# Shaping a minibinder for an Rv2179c-like exoribonuclease

The target is a protein containing a 3'-5' exoribonuclease Rv2179c-like domain.

Target sequence: MHHVMLDIETLDVKPSAVILVVAAVFFDPKTGQLGEEFEAAVSPQKEQDGRTIGLDTVAWWAKQSDEARKAAFNGSDSLKRVLTNLSRFMHMHSTDTVKVWGNGKEFDCAILEHAFQQLAMPCPWKFWHTQDVRTLVTLADLHGFNPKKSRPFEGTPHRALDDAKHQARYVADVVANCYFRHDAAPLP

Starting binder, 65 residues: SNTRKYNPAHLREYFEEGAEIVRRLKEEYGDEADEILDLMGDPNYDPDELEERIEEFFEEYFRRQ

In silico complex, binder last:
Amino acid sequence: MHHVMLDIETLDVKPSAVILVVAAVFFDPKTGQLGEEFEAAVSPQKEQDGRTIGLDTVAWWAKQSDEARKAAFNGSDSLKRVLTNLSRFMHMHSTDTVKVWGNGKEFDCAILEHAFQQLAMPCPWKFWHTQDVRTLVTLADLHGFNPKKSRPFEGTPHRALDDAKHQARYVADVVANCYFRHDAAPLP
Amino acid sequence: SNTRKYNPAHLREYFEEGAEIVRRLKEEYGDEADEILDLMGDPNYDPDELEERIEEFFEEYFRRQ
């Protein structure tokens, strides 16, 4: 599988955001089959100097359940360790042609790319291989298909890995529903 | 702007301020506060209709500080 869906939890919406959780799941957009999974909580205390918070995002976290905050804020690994482990995960399960998805890519992909650059680490994907779930959903809507409403959520909503898996599944639903497959019957 | 440089030593203080924002938002907007908070904290949510209300709230909140 050469497609990976990212999902992250953060304390800001800007590329410089403090990162709390990183999740990734490989998938096949033609079949919807999910592959290898990655999830890591990041210490808010280690190697996040020079990143930012948004007080509106902090307010949102303050309203969340105690369980949600504990899950997101209990990471003990430094940002550098988590990004090192993410890079190893990407290298182990893909090639340099990997397509990397975000929802939107200007959030998930851009924030992680910023973090790799800020820490002087090579990013494990090429910036021109990033794919945008938001754009695909917009195109599906033009065909009268809402993939986010047609597939029931499996797992815990707002958990990064489960959100990533749900997004991967409904991206594949768009591919199947909107005749992006090469083996579809010719149109009249 | 409500963006701050992160100082991990002040994480508790950030949350105390966040909780106060939630209280004041609920006092001012009542039932709409939950939608405004989801919009603020969910970067995947498209805020077209509520963006101006969020900006007005934060401008007033920080003016009163």
């Amino acid at each position: 599988m050469h497609h990976v869906m990212l999902d992250i939890e953060t304390l800001d919406v800007k590329p410089s955001a403090v990162i709390l959780v990183v999740a990734a799941v490989f998938f096949d957009p033609k079949t919807g089959q999910l592959g290898e999974e990655f999830e890591a909580a990041v210490s808010p205390q280690k190697e996040q100097d020079g990143r930012t918070i948004g007080l509106d995002t902090v307010a949102w976290w303050a309203k969340q359940s105690d369980e949600a905050r504990k899950a997101a804020f209990n990471g003990s690994d430094s940002l550098k360790r988590v990004l090192t482990n993410l890079s190893r995960f990407m290298h182990m399960h893909s090639t340099d042609t990997v397509k990397v998805w975000g929802n939107g890519k200007e959030f998930d992909c851009a924030i992680l790319e910023h973090a790799f650059q800020q820490l002087a680490m090579p990013c494990p994907w090429k910036f021109w291989h990033t794919q945008d779930v938001r754009t695909l959903v917009t195109l599906a809507d033009l065909h009268g298909f809402n993939p986010k409403k047609s597939r029931p959520f499996e797992g815990t909503p707002h958990r990064a890995l489960d959100d990533a898996k749900h997004q991967a599944r409904y991206v594949a639903d768009v591919v199947a529903n909107c005749y992006f497959r090469h083996d579809a019957a010719p149109l009249p | 702007s409500n963006t701050r440089k992160y100082n991990p030593a002040h994480l508790r203080e950030y949350f105390e301020e966040g909780a106060e924002i939630v209280r004041r938002l609920k006092e001012e907007y009542g039932d709409e506060a939950d939608e405004i908070l989801d919009l603020m904290g969910d970067p995947n949510y498209d805020p077209d209709e509520l963006e101006e209300r969020i900006e007005e709230f934060f401008e007033e909140y920080f003016r009163r500080q």

The site centers on a short target strand (Thr52 to Gly54) and the following helix (Leu55 to Lys63), with neighboring helices and loops. Structures and outcomes here are computed, so every verdict on binding is a prediction. Each variant is compared with the parent, the best design so far. Edited residues belong to the binder, and the partners they touch belong to the target.

## The first helix and its flanking loops

What does Phe15Glu/Asn44Gln do? Phe15 rests against Val58, Trp61, Ala62, Arg69 and Phe73, while Asn44 touches Asn103. Predicted affinity is far lower, and no reliable pose emerges. Placing a charge in that largely hydrophobic patch is probably costly, though Gln44 may contribute.

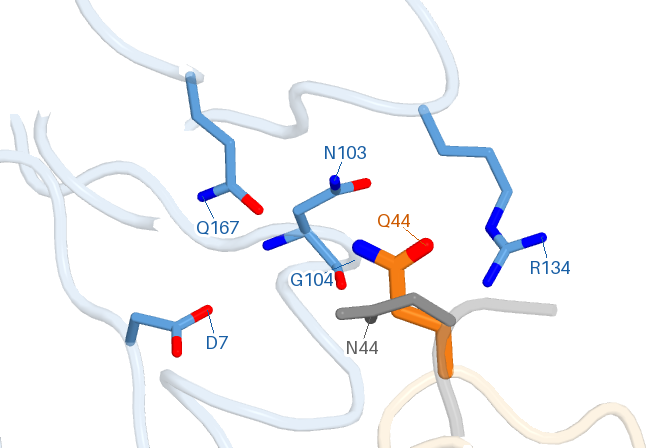
Asn44Gln near target Asn103 and Gly104, overlaid on the parent's pose, with the old side chain gray, the new orange and target residues blue. Only one of the repeated predictions is pictured each time, with dashes for its possible hydrogen bonds; the text follows the consensus of the predictions, so the two can differ.

How about Phe15Trp/Ile21Val? Phe15 occupies the same patch, and Ile21 lies against Leu55 and Ala59. The predicted effect is strongly negative, with the binder's placement uncertain. Tryptophan may be too bulky, or valine too short.

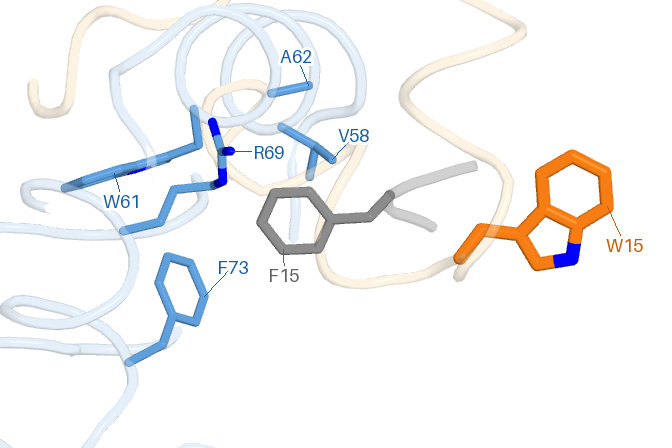
Phe15Trp overlaid on the parent's pose, near target Trp61, Arg69 and Phe73.

And Asn2Arg/Tyr14Arg/Ile21Val? Asn2 hydrogen-bonds to Asp56 and pairs backbones with Leu55, Tyr14 covers Ile53, and Ile21 meets Leu55 and Ala59. The trio is predicted to diminish binding sharply and yields no dependable pose. Losing hydrophobic cover over Ile53 and Leu55 is one possible cause.

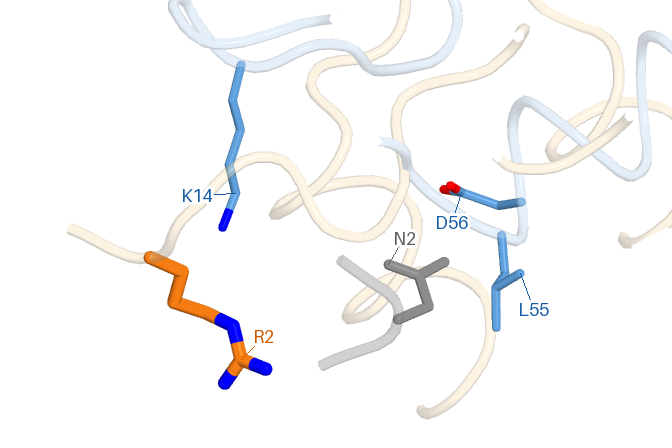
Asn2Arg overlaid on the parent's pose, beside target Leu55 and Asp56.

## Around the strand pairing and the target helix

What follows from Tyr6Phe/Gly41Val? Tyr6 nestles among Val18, Pro44, Gln48, Thr52 and Ile53, and hydrogen-bonds to the backbones of Pro44 and Arg51. Gly41 grazes Thr57 and Trp60. Predicted affinity falls steeply, leaving the pose unresolved. Phenylalanine lacks tyrosine's hydrogen-bonding hydroxyl, and valine may crowd the target helix.

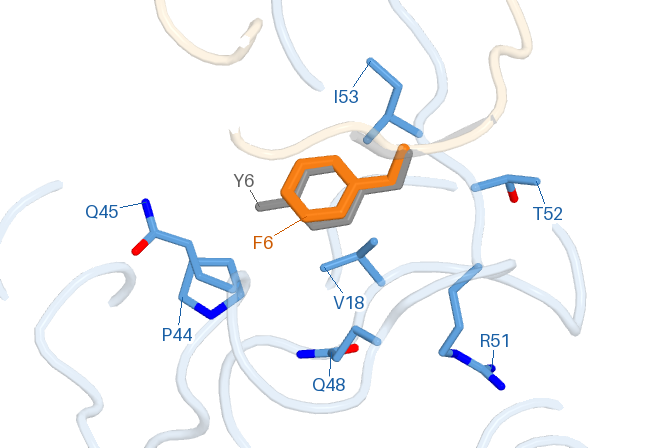
Tyr6Phe among target Val18, Pro44, Gln48 and Ile53.

How does Thr3Ser/Glu17Arg fare? Thr3, on the binder's strand, touches Lys14 and Thr52, and Glu17 leans on Leu55. The predicted effect is heavily negative, with no trustworthy placement. Serine may support the strand less well, or the charge reversal may unsettle the binder.

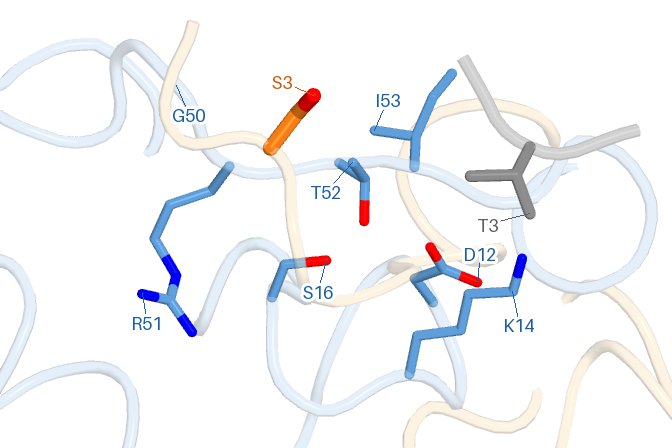
Thr3Ser overlaid on the parent's pose, near target Lys14 and Thr52.

What about Asp34Lys/Phe58Leu? Asp34 forms a salt bridge with Lys63, and Phe58, in the third helix, lies against Asp56. Predicted affinity is much lower, and the pose is uncertain. The new lysine could repel Lys63, while leucine offers less packing surface.

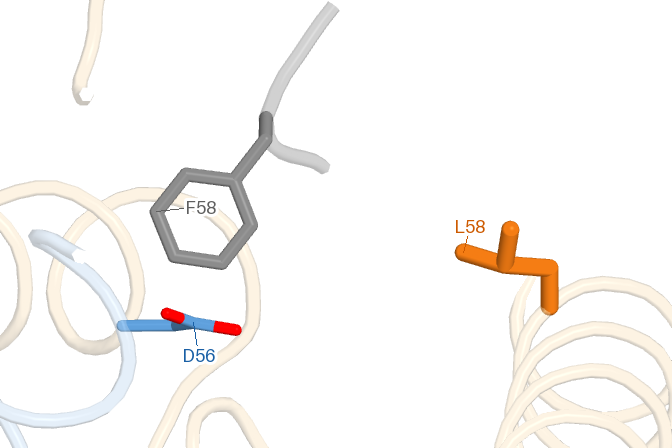
Phe58Leu overlaid on the parent's pose, beside target Asp56.

What happens with Tyr6Phe/Met40Tyr/Gly41Ser? Tyr6 bonds to the Pro44 and Arg51 backbones, Met40 rests on Asp56, and Gly41 skims Thr57 and Trp60. Together the edits are predicted to diminish binding greatly. Phe6 keeps the Arg51 bond but loses the Pro44 bond and the packing with Gln48 and Thr52. Tyr40 hardly reaches Asp56, while Ser41 settles against Trp60. Suspicion again falls on the missing hydroxyl, though it is not tested alone.

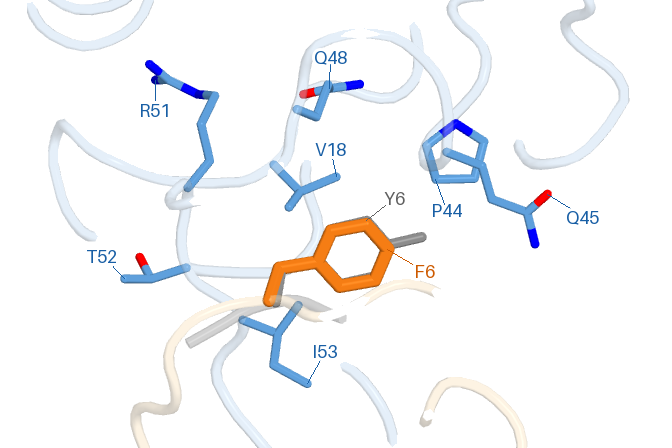
Tyr6Phe with target Pro44, Gln48, Arg51 and Thr52.

Where does Lys5Arg/Tyr6Val lead? Lys5 only brushes Arg51 and Thr52, while Tyr6 fills the niche between Val18, Pro44 and Ile53. The predicted effect is severely negative, and no credible pose appears. Valine has neither ring nor hydroxyl, making it the likelier cause.

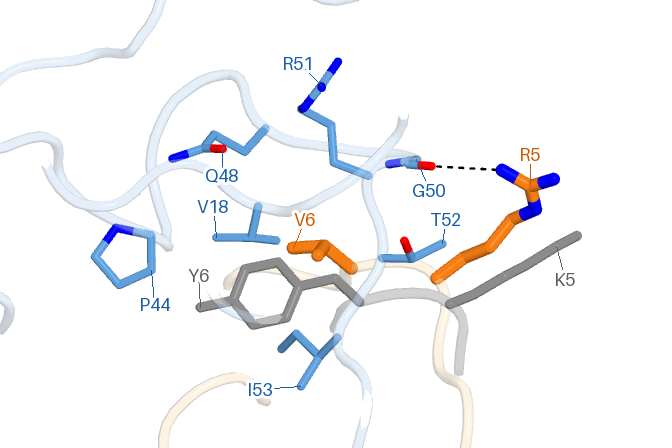
Tyr6Val and Lys5Arg near target Pro44, Arg51 and Thr52.

What of Thr3His/Gly18Leu? Thr3 touches Lys14 and Thr52, and Gly18 faces Val58, Ala59 and Ala62 with little contact. Predicted affinity drops dramatically, with the binder's position undetermined. Leucine may not fit where glycine lets the helices approach closely, though histidine could share the blame.

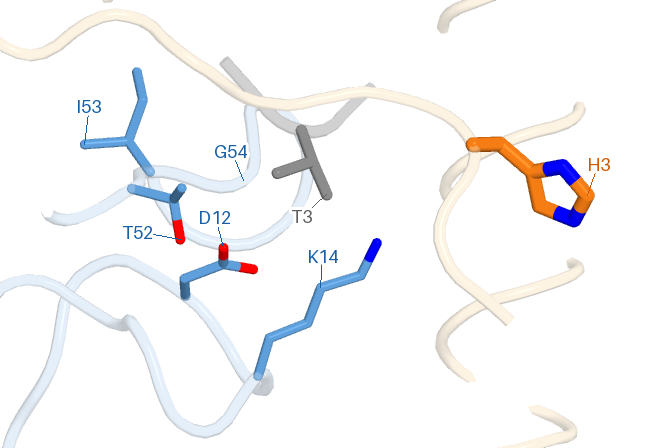
Thr3His overlaid on the parent's pose, near target Lys14 and Thr52.

## The rim and outer surface

What does Glu28Leu/Asp46Glu bring? Glu28 has no lasting target contact, and Asp46, in a loop, just grazes Arg134. The predicted effect is strongly positive, and this variant becomes the parent. Glu46 forms a salt bridge with Arg134, plausibly thanks to its extra methylene. Leu28 stays off the interface but could favor the helix. Elsewhere, binder Phe58 picks up Leu55, and binder Phe15 loses Val58.

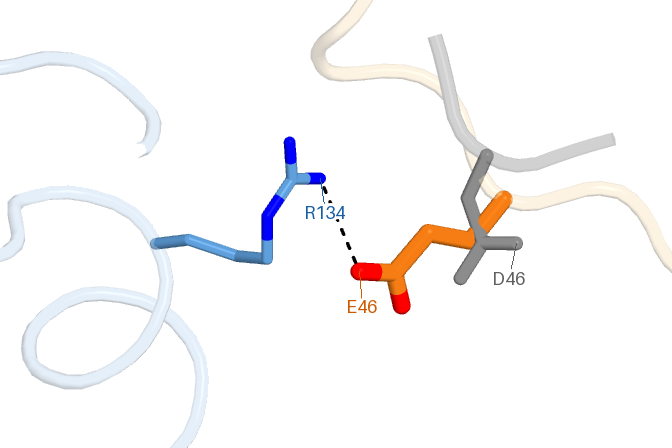
Asp46Glu beside target Arg134.

How does Pro8Lys/Asp38Glu turn out? Pro8 sits against Gln45, and Asp38 makes a salt bridge with Lys63. Predicted affinity is far lower, without a convincing pose. Proline's rigidity may hold the loop carrying binder Tyr6, or a longer acid may suit Lys63 poorly.

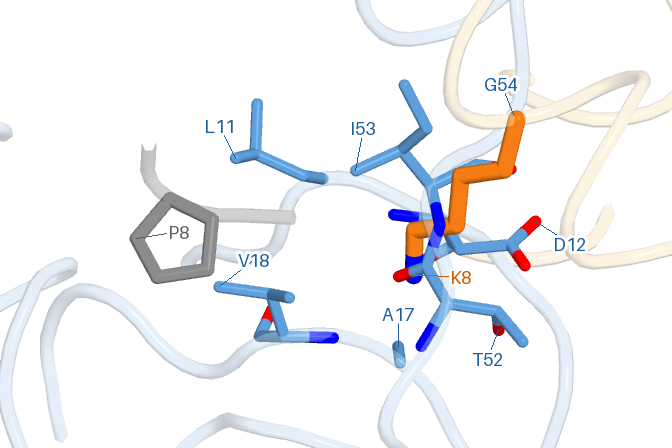
Pro8Lys overlaid on the parent's pose, with target Leu11, Val18 and Ile53.

What comes of Asn2Lys/Ala19Leu? In this parent, Asn2 only pairs backbones with Leu55, and Ala19 scarcely meets Ala62. The pair is predicted to boost binding and is carried forward. Lys2 keeps the backbone bond and adds packing and a salt bridge with Asp56, while Leu19 reaches Ala62. Either the complementary charge or the added hydrophobic contact could account for the gain.

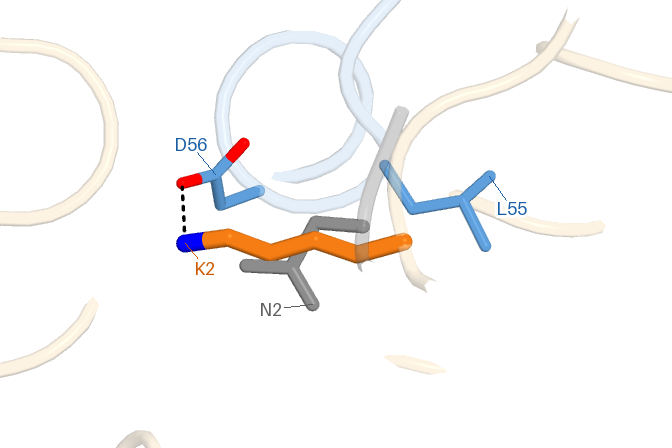
Asn2Lys beside target Leu55 and Asp56.

And Leu39Ala/Pro47Asp/Glu60Asp? None of these residues touches the target consistently. Predicted affinity is higher, so all three edits join the parent. The replacements make no steady contact either, leaving the gain unexplained by the interface.

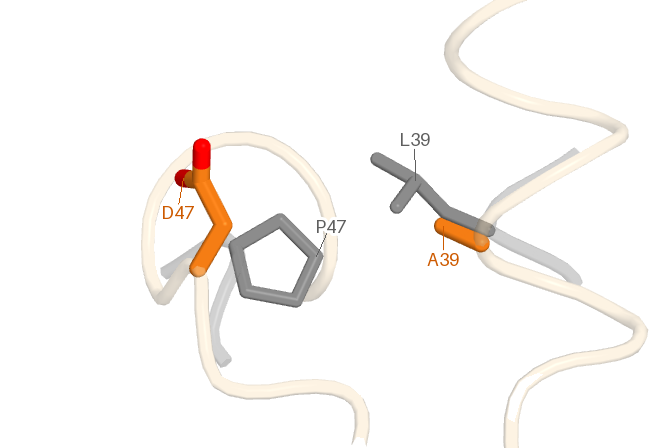
Leu39Ala and Pro47Asp, with no target residue close enough to draw.

What does Lys2Arg/Asp34Ser do? Lys2 forms a salt bridge with Asp56, and Asp34 with Lys63. Predicted affinity is essentially unchanged, and the parent stays. Arg2 reproduces lysine's contacts, suggesting that the earlier Asn2Arg variant suffered from its other edits. Ser34 lets go of Lys63, perhaps tolerably because binder Asp38 also pairs with it.

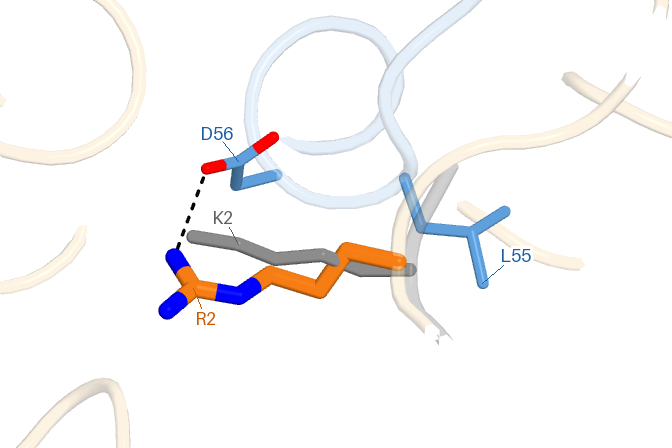
Lys2Arg beside target Leu55 and Asp56.

## The loop facing Asn103 and Arg134

How does Met40Asn/Asn44Tyr play out? Met40 lies against Asp56, while Asn44 touches Asn103 and now hydrogen-bonds to the Asn103 and Gly104 backbones. The predicted effect is strongly negative. Yet Asn40 hydrogen-bonds to Asp56, and Tyr44 bonds to Asn103 and Tyr170 and reaches Val137 and Lys148. Binder Leu37 and Asp38 also gain Trp60, and Phe15 regains Val58. However, binder Pro43 loses Phe107 and Arg134, and Phe58 loses Leu55. The bulky tyrosine may displace the loop, trading well-placed contacts for poorer ones.

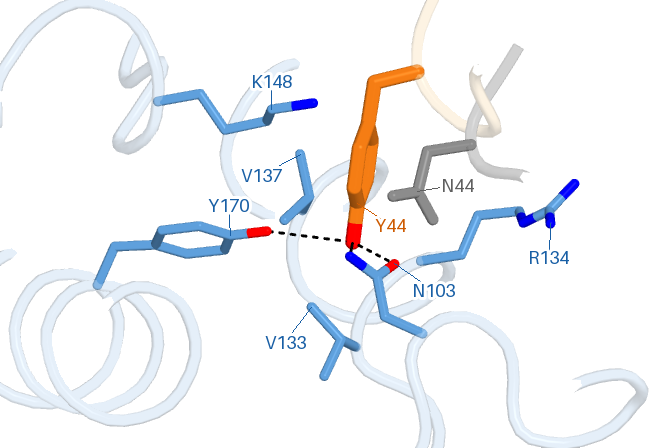
Asn44Tyr near target Asn103, Val137, Lys148 and Tyr170, with the old binder overlaid on the new pose.

What about Thr3Trp/Pro43Gln? Thr3 touches Lys14 and Thr52, while Pro43 rests on Phe107 and bonds to Arg134 through its backbone. The predicted effect is neutral, so neither edit is kept. Trp3 retains only Lys14, and Gln43 preserves proline's contacts. Binder Glu46 loses its Arg134 salt bridge, so that bridge may be dispensable, or its loss offset here.

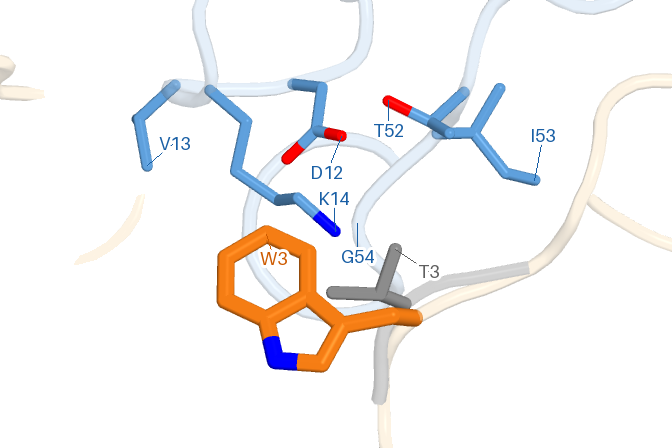
Thr3Trp near target Lys14 and Thr52.

## The hydrophobic center

What follows from Leu11Ile/Phe15Leu/Gly41Glu? Leu11 touches Pro44 and Phe73, Phe15 meets Trp61, Ala62, Arg69 and Phe73, and Gly41 skims Trp60. This variant is predicted to diminish binding. Ile11 keeps both partners and Glu41 packs against Trp60, but Leu15 loses Trp61 and Phe73. Losing these aromatic neighbors is the likeliest cost.

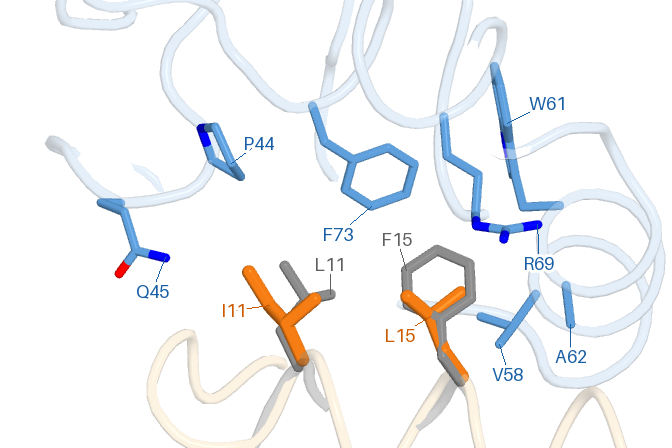
Phe15Leu and Leu11Ile near target Pro44, Trp61 and Phe73.

How does Arg4Thr/Phe62Leu fare? Arg4 pairs backbones with Ile53 and lies across Ile53 and Leu55, while Phe62 touches Leu55. Predicted affinity holds about level, and the parent remains. Thr4 keeps only the backbone bond, and Leu62 barely reaches Leu55. Binder Thr3 gains a hydrogen bond to Asp12, Tyr6 trades Pro44 packing for target Leu11, and Phe15 loses Trp61 and Ala62. The preserved strand pairing may matter more than either edited side chain.

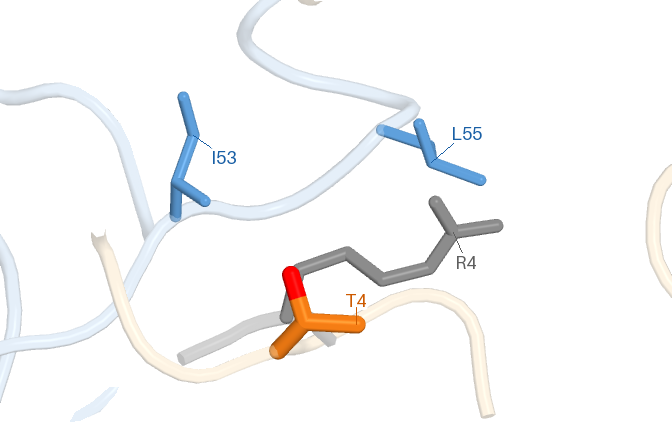
Arg4Thr beside target Ile53 and Leu55.

## What this target wants

The best design carries Asn2Lys/Ala19Leu/Glu28Leu/Leu39Ala/Asp46Glu/Pro47Asp/Glu60Asp. Its modeled interface is confident, and its predicted affinity is far higher than the starting binder's.

Final sequence: SKTRKYNPAHLREYFEEGLEIVRRLKELYGDEADEILDAMGDPNYEDDELEERIEEFFEDYFRRQ

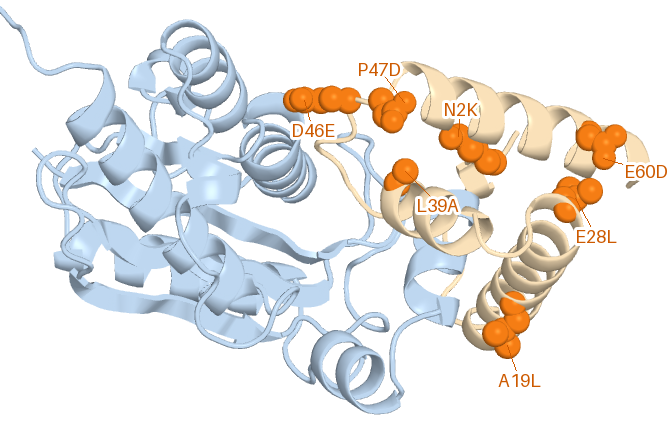
The final complex, with the target pale blue, the binder pale orange and side chains that differ from the start as orange spheres.

Because edits come in groups, individual preferences remain inferences. The predictions favor backbone pairing from binder positions 2, 4 and 6 to target Leu55, Ile53 and Arg51. They favor tyrosine at 6, bonding to target Pro44, and phenylalanine at 15, against target Trp61 and Phe73. Binder Tyr14, Leu19 and Ile21 supply the surrounding hydrophobic cover.

At the rim, they favor lysine or arginine at 2 for target Asp56, an acid facing target Lys63, and glutamate at 46 near target Arg134. Binder Met40 and the compact, polar Asn44 are best retained, while positions 3, 4, 43 and 62 tolerate some change.

The predictions argue against replacing binder Tyr6, Pro8 or Phe15, shortening Ile21, enlarging Gly18, Gly41 or Asn44, and pointing a positive charge at target Lys63.